# Reshaping a nanobody against a DUF3006 protein

The target is a DUF3006 domain-containing protein from Bacillaceae.

Target sequence: MSSDGKYTVDQFEGDYAVLLFRPDESIVVNVKKQELPPTVKEGDILHVSFNSQNAVTSAVILEDETKSARKTAEDLIKKLRNK

Starting nanobody, numbered sequentially along the chain: QVQLQESGGGLVQAGGSLRLSCAASERIMSEYGMGWFRQGPGKEREFAAAIGPGGSWSYYADSVKGRFTISRDNDKNTVYLQMNSLKPDDTAVYYCAAFDLRDSDWDTDPSSFGYWGQGTQVTVSS

Co-folded model of the target and the binder:
Amino acid sequence: MSSDGKYTVDQFEGDYAVLLFRPDESIVVNVKKQELPPTVKEGDILHVSFNSQNAVTSAVILEDETKSARKTAEDLIKKLRNK
Amino acid sequence: QVQLQESGGGLVQAGGSLRLSCAASERIMSEYGMGWFRQGPGKEREFAAAIGPGGSWSYYADSVKGRFTISRDNDKNTVYLQMNSLKPDDTAVYYCAAFDLRDSDWDTDPSSFGYWGQGTQVTVSS
């Protein structure tokens, strides 16, 4: 049974999105793209809820956390390139 | 055969509420996302709201966000648009539509929607 919580969109594979559970990124959940908002992109952070049959019942892009995560990644890349 | 049929339109005073219904075939409800568009007098058809096939997400135009709620009942093969705090500018023919979520380039343009209802008139009096 998949846990409700925060996930990062890792990549898209055909009709599926590969989500990494943020509390434990070794936990990977594949969901159909149709269960996610159509504006979702790689690197987005989502709050996802599941029912007892592991179907997605709610998926919401966490825009503030997504923006913060992207800025952190951009700042790190700059440091690595400018070092 | 009609695949999408709207109902529930009518005349309502400003500030009032109205719920639109869209009856769809089982195939459309199971395979497609659903949405509502509207066309006011002298205006182009514009996106209002959309909902995923399982109801896990909804998406709204800025002009209706916070006032309109899209929902679906898969047991009844029906999509709803609850419209609250209606304004005269909400006066329009409201269309139910379906779109194929397998198209990763989906957007809110009417051309991205493959199935349409006949429309239901909503008139909001001042």

Every structure and outcome here was computed, and none comes from a binding measurement.

## 1. S56V + Y59D + L101I + S104G

In the binder's CDR2, S56 hydrogen-bonded to the backbone of target E35, lay against V56 and S58, and paired backbone to backbone with A59. Binder Y59, L101 and S104 met the target's T39, Q34 and, faintly, K33.

Predicted affinity fell. The mutant could not be placed reliably on the target, and no single mutation can be blamed.

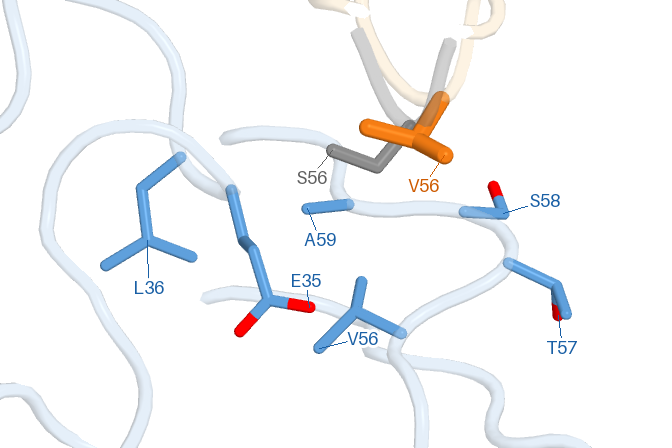
S56V beside target E35, L36 and V56 through A59, with the old side chain gray, the new one orange and the target's residues blue. Here and below, any dashes link polar atoms that lie close in one sampled model; the text counts only contacts that most of the models share.

## 2. G52E + G55D + S56I + W57L

Binder G52 and G55 grazed target Q34 and T57, while S56 bridged E35 and the strand around S58. Binder W57 covered the target from E35 to P38 and hydrogen-bonded to the backbone of Q34 and L36.

This mutant came out behind in the prediction, with no dependable pose. Leucine lacks tryptophan's broad ring and NH donor, a plausible cost, though the other mutations may have contributed.

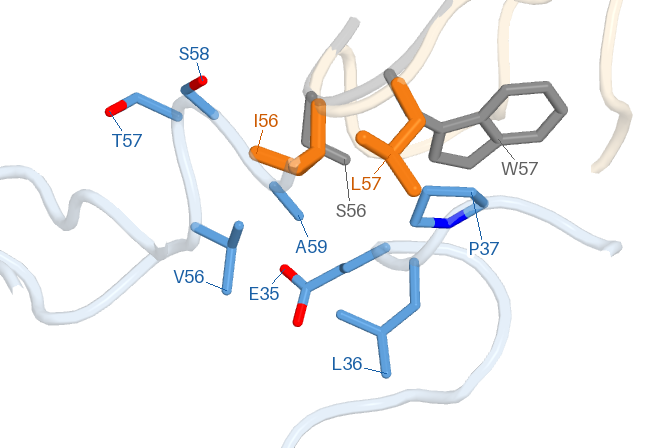
W57L and S56I overlaid on the earlier pose, near target E35 to P37 and V56 to A59.

## 3. L101E

L101, in the binder's CDR3, rested against target Q34.

Predicted affinity decreased with glutamate there, and the binding position became uncertain. A negative charge may be unwelcome so near the target's own E35.

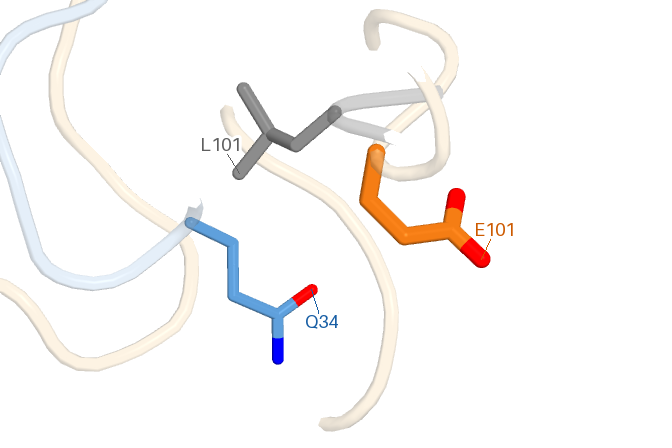
L101E next to target Q34.

## 4. S104V

Binder S104 only brushed target K33.

The valine mutant is expected to be a weaker binder, and it gave no trustworthy pose. So faint a contact hardly explains that, although a side chain branching close to the backbone might disturb CDR3's shape.

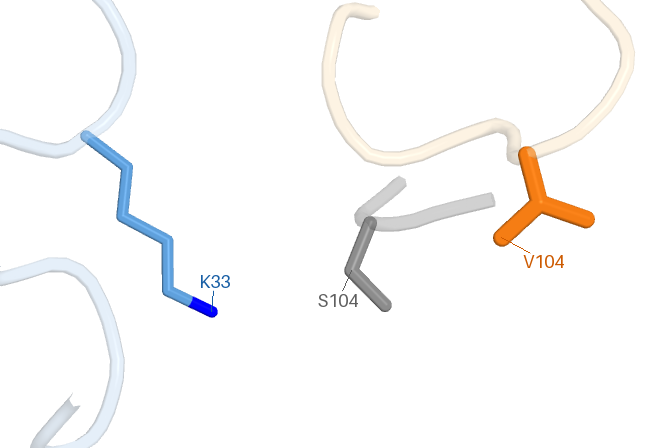
S104V laid onto the earlier pose, near target K33.

## 5. S56I + L101W

Binder S56 sat between target E35 and the strand around S58, and L101 leaned on target Q34.

Computed binding went down, leaving the arrangement of the complex in doubt. Both replacements add bulk, so crowding at either site is possible.

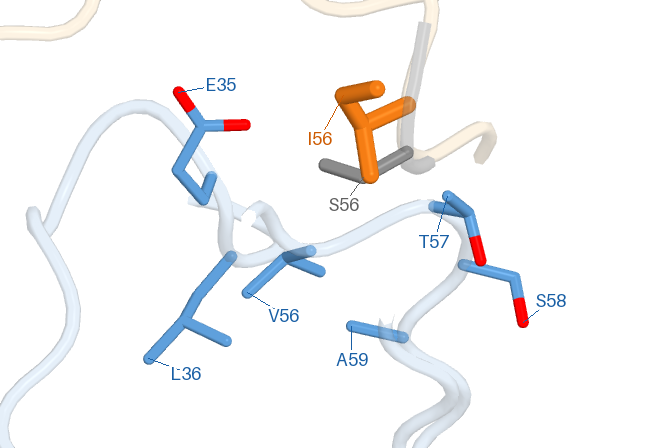
S56I among target E35, L36 and V56 through A59.

## 6. S56F

This time binder S56 changed alone. Its hydroxyl had bonded to target E35, right beside the backbone pairing with A59.

The mutant came out behind in the prediction and had no convincing pose. Valine, isoleucine and phenylalanine had now all appeared here in losing mutants, suggesting there is little room where the two backbones meet.

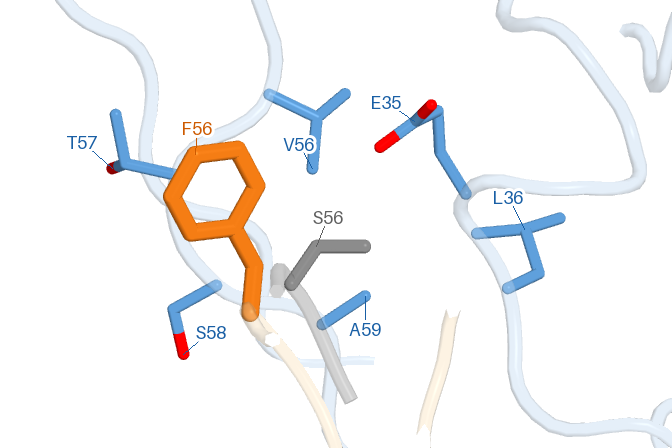
S56F with target E35, L36 and V56 through A59.

## 7. G33P + G54L + S56A + D107G

Binder G33, G54 and D107 had no lasting contact with the target. S56 still joined target E35 to the strand around S58.

Predicted affinity rose sharply, and this became the working design. Binder P33 now met target Q34, and L54 skimmed N51 and A55 through T57. A56 gave up the E35 hydrogen bond but kept the pairing with A59, nestling against V56, T57 and S58. G107 stayed out of contact.

Elsewhere, binder E31 gained a backbone hydrogen bond to target Q34 and Y59 reached P38, while W57 no longer leaned on E35. Alanine probably suits the tight space, and proline may steady CDR1, but the gain belongs to the set.

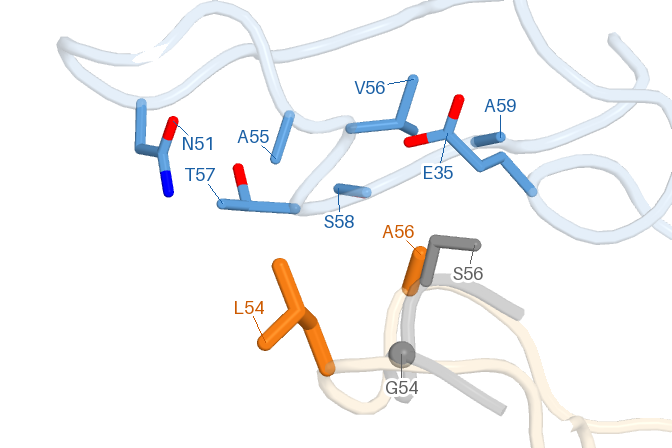
S56A and G54L beside target E35, N51 and A55 through A59.

## 8. G55T + W57K

Binder G55 lightly touched target T57. W57 lay over the target's L36, P37 and P38, with hydrogen bonds to the Q34 and L36 backbone.

Predicted affinity fell steeply, and no credible pose remained. Flexible, charged lysine is probably a poor substitute for a flat ring against prolines, though threonine could also have strained the loop.

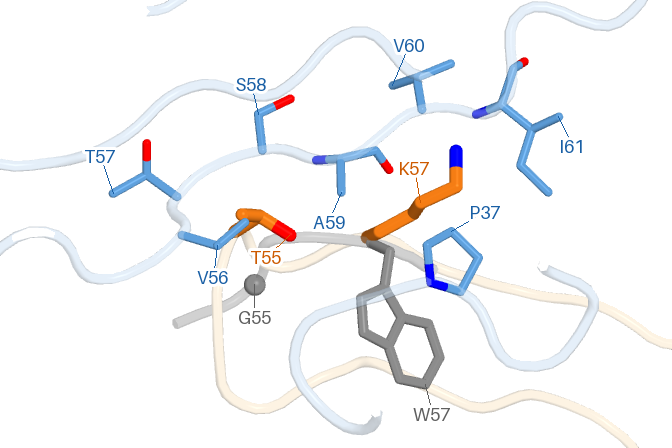
W57K and G55T superposed on the earlier pose, near target P37 and V56 through I61.

## 9. L101S

In the working design, binder L101 no longer held a consistent contact with the target.

The serine mutant is expected to be a stronger binder, and it was carried forward. S101 grazed target Q34, and binder F99 now settled against that residue too. A small, uncharged side chain may leave room for F99 without the charge that glutamate brought.

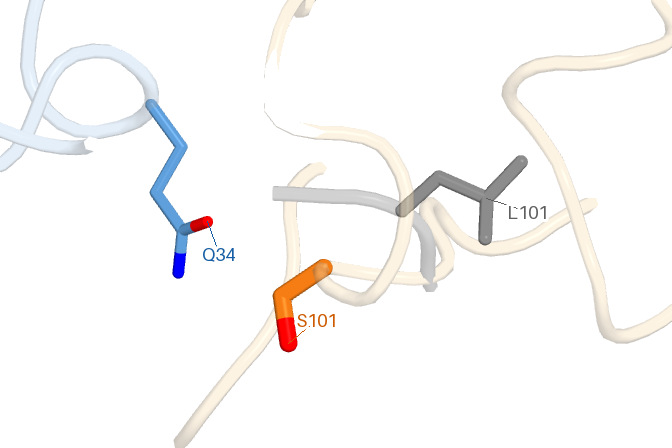
L101S beside target Q34.

## 10. L54P

Binder L54 made glancing contacts with target N51, A55, V56 and T57.

Computed binding went down. P54 sat against T57 alone, and binder A56 lost its contact with target V56. Proline's shorter reach and fixed backbone may have shifted the tip of CDR2.

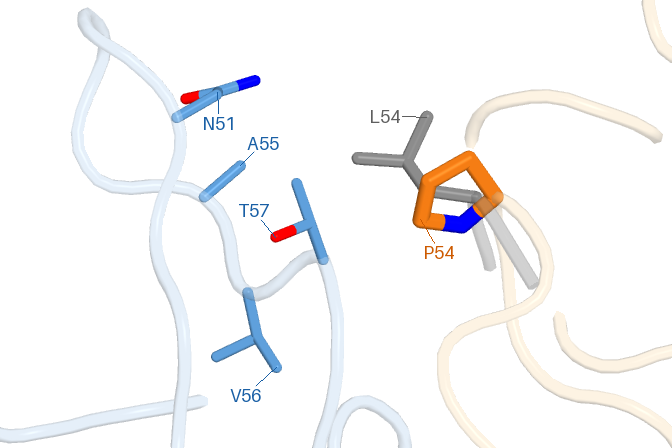
L54P near target N51, A55, V56 and T57.

## 11. W57Y + Y59E + F99Y + S104G

Binder W57 covered target L36 to P38 and hydrogen-bonded to the backbone from Q34 to L36. Y59 lay on target P38 and T39, F99 met Q34, and S104 made no steady contact.

Predicted affinity decreased greatly. Y57 spanned target Q34 to P38, but its only backbone hydrogen bond was to Q34. E59 kept P38 and lost T39, Y99 stayed on Q34, and G104 remained clear. Binder W106 gained a bond to the target's L36 backbone. Weaker anchoring at binder position 57 and the lost ring at 59 are plausible causes, though neither was isolated.

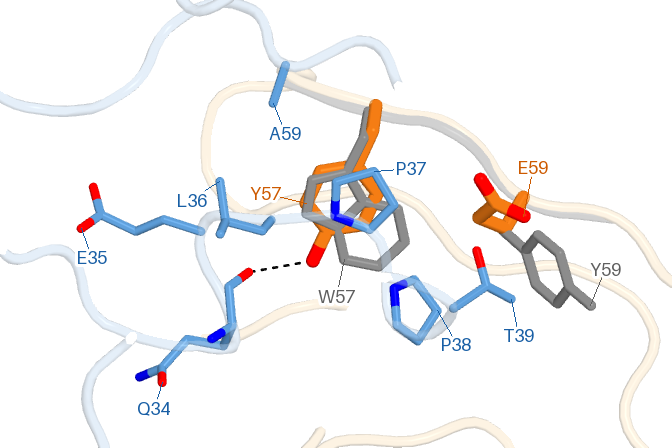
W57Y and Y59E along target Q34 through T39, with A59 nearby.

## 12. P53N + W57L

Binder P53 pressed against target Q34, while W57 gripped the stretch from Q34 to P38.

The mutant came out far behind in the prediction and could not be positioned with confidence. Every replacement of W57 had accompanied a loss, which points to the tryptophan, although it never changed alone.

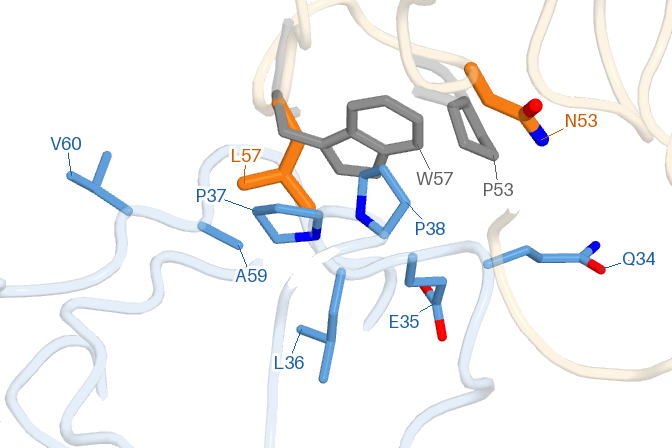
W57L and P53N laid onto the earlier pose, near target Q34 through P38, A59 and V60.

## 13. P53V + G55D + S101N + S104Q

Binder P53 rested on target Q34, G55 and S101 brushed T57 and Q34 respectively, and S104 had no regular partner.

Predicted affinity held about level, so the working design stayed. V53 grazed target V56, D55 still brushed T57, N101 skimmed D15 and Q34, and Q104 remained free. Binder W106 gained a hydrogen bond to the target's L36 backbone, while A56 lost touch with S58. These positions seem to tolerate some change, unless gains and losses cancelled.

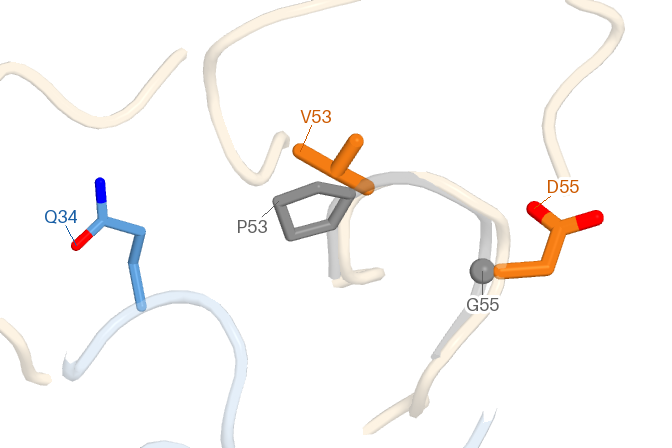
P53V and G55D, with target Q34.

## 14. D105E

Binder D105 made no sustained contact with the target.

Computed binding was essentially unchanged, and the mutation was not kept. The longer E105 did form a salt bridge with target K33. Exposed charge pairs often bring little, since water already satisfies both partners.

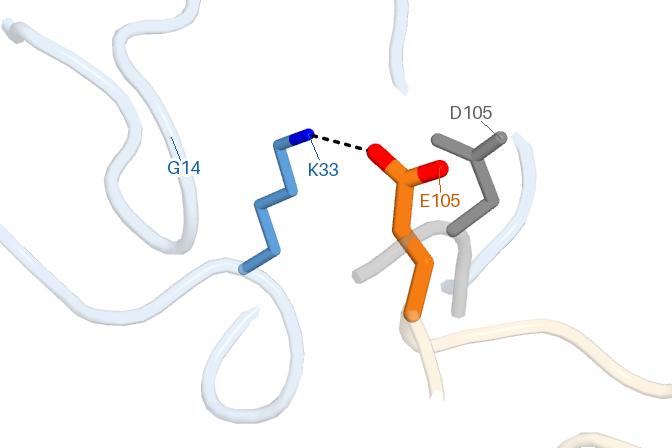
D105E near target G14 and K33.

## 15. M29F + R102S

Neither M29 in the binder's CDR1 nor R102 in its CDR3 touched the target consistently.

Predicted affinity increased, making this the working design. F29 and S102 also stayed off the target, so the contacts do not explain the gain. An indirect effect on loop shape or charge is possible.

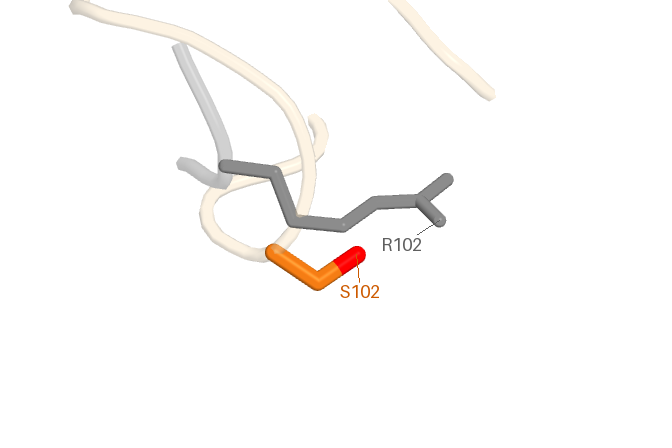
R102S, with no target residue close enough to draw.

## 16. P33Y + D105S + W106Q + T108F

Binder P33 met target Q34, W106 lay against Q34 and P38, and T108 touched P38. D105 had no steady partner.

This mutant is expected to be a much weaker binder. Y33 lost target Q34, Q106 only grazed P38, F108 stayed on P38, and S105 remained clear. Binder F99 also slipped off Q34. The thinning of contacts around target Q34 is a likely cause, though the mutations cannot be separated.

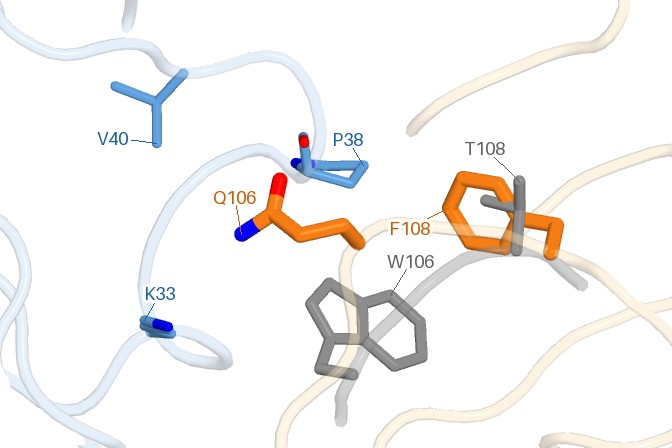
W106Q and T108F near target K33, P38 and V40, with the old binder laid onto the new pose.

## 17. W106Y

Binder W106 spanned target Q34 and P38.

Predicted affinity stayed about the same, and the working design was retained. Y106 kept both contacts, added target K33 and hydrogen-bonded to the L36 backbone, while binder E31 formed a backbone hydrogen bond to Q34. Either aromatic ring appears able to fill this spot.

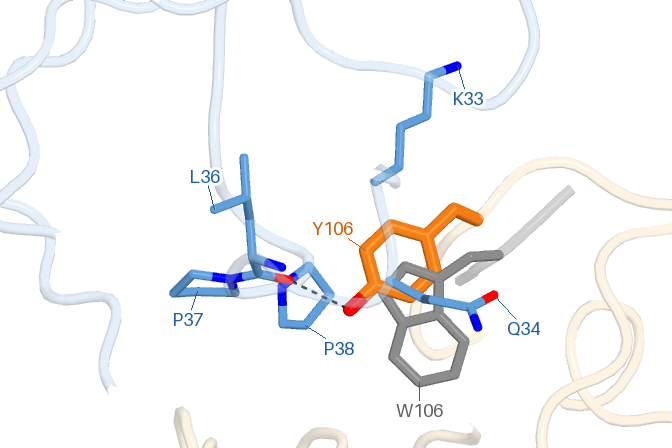
W106Y beside target K33, Q34, L36, P37 and P38.

## What the predictions favor

The best design was mutant 15, carrying M29F + G33P + G54L + S56A + L101S + R102S + D107G. It is expected to be a much stronger binder than the starting nanobody, and its modelled interface was confident.

Final sequence: QVQLQESGGGLVQAGGSLRLSCAASERIFSEYPMGWFRQGPGKEREFAAAIGPLGAWSYYADSVKGRFTISRDNDKNTVYLQMNSLKPDDTAVYYCAAFDSSDSDWGTDPSSFGYWGQGTQVTVSS

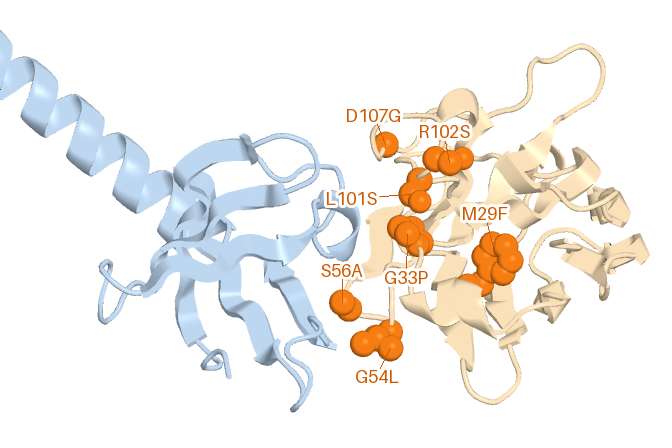
The whole final complex, with the target pale blue, the binder pale orange and side chains that differ from the start as orange spheres.

The predictions favor a binder that pairs its backbone with target A59 while covering the stretch from Q34 to T39. The pairing calls for a small side chain at binder position 56, with alanine in the best design. Next door, tryptophan at 57 offers a ring for the target's P37 and P38 and hydrogen bonding for the nearby backbone.

Rings supply much of the remaining interface. Binder P33, P53 and F99 surround target Q34, and Y59 covers P38 and T39, with T108 also touching P38. Either tryptophan or tyrosine at binder position 106 spans Q34 and P38. At the binder's edges, serine is favored over leucine at 101, and leucine over proline at 54.

The predictions argue against bulk at binder position 56, glutamate at 101 and valine at 104. Replacing W57, or removing the rings at 59 and 106, also looks risky, though those changes came only in combinations. Extra contacts alone were not enough: neither a salt bridge to target K33 nor an added hydrogen bond to L36 brought a rise in predicted affinity.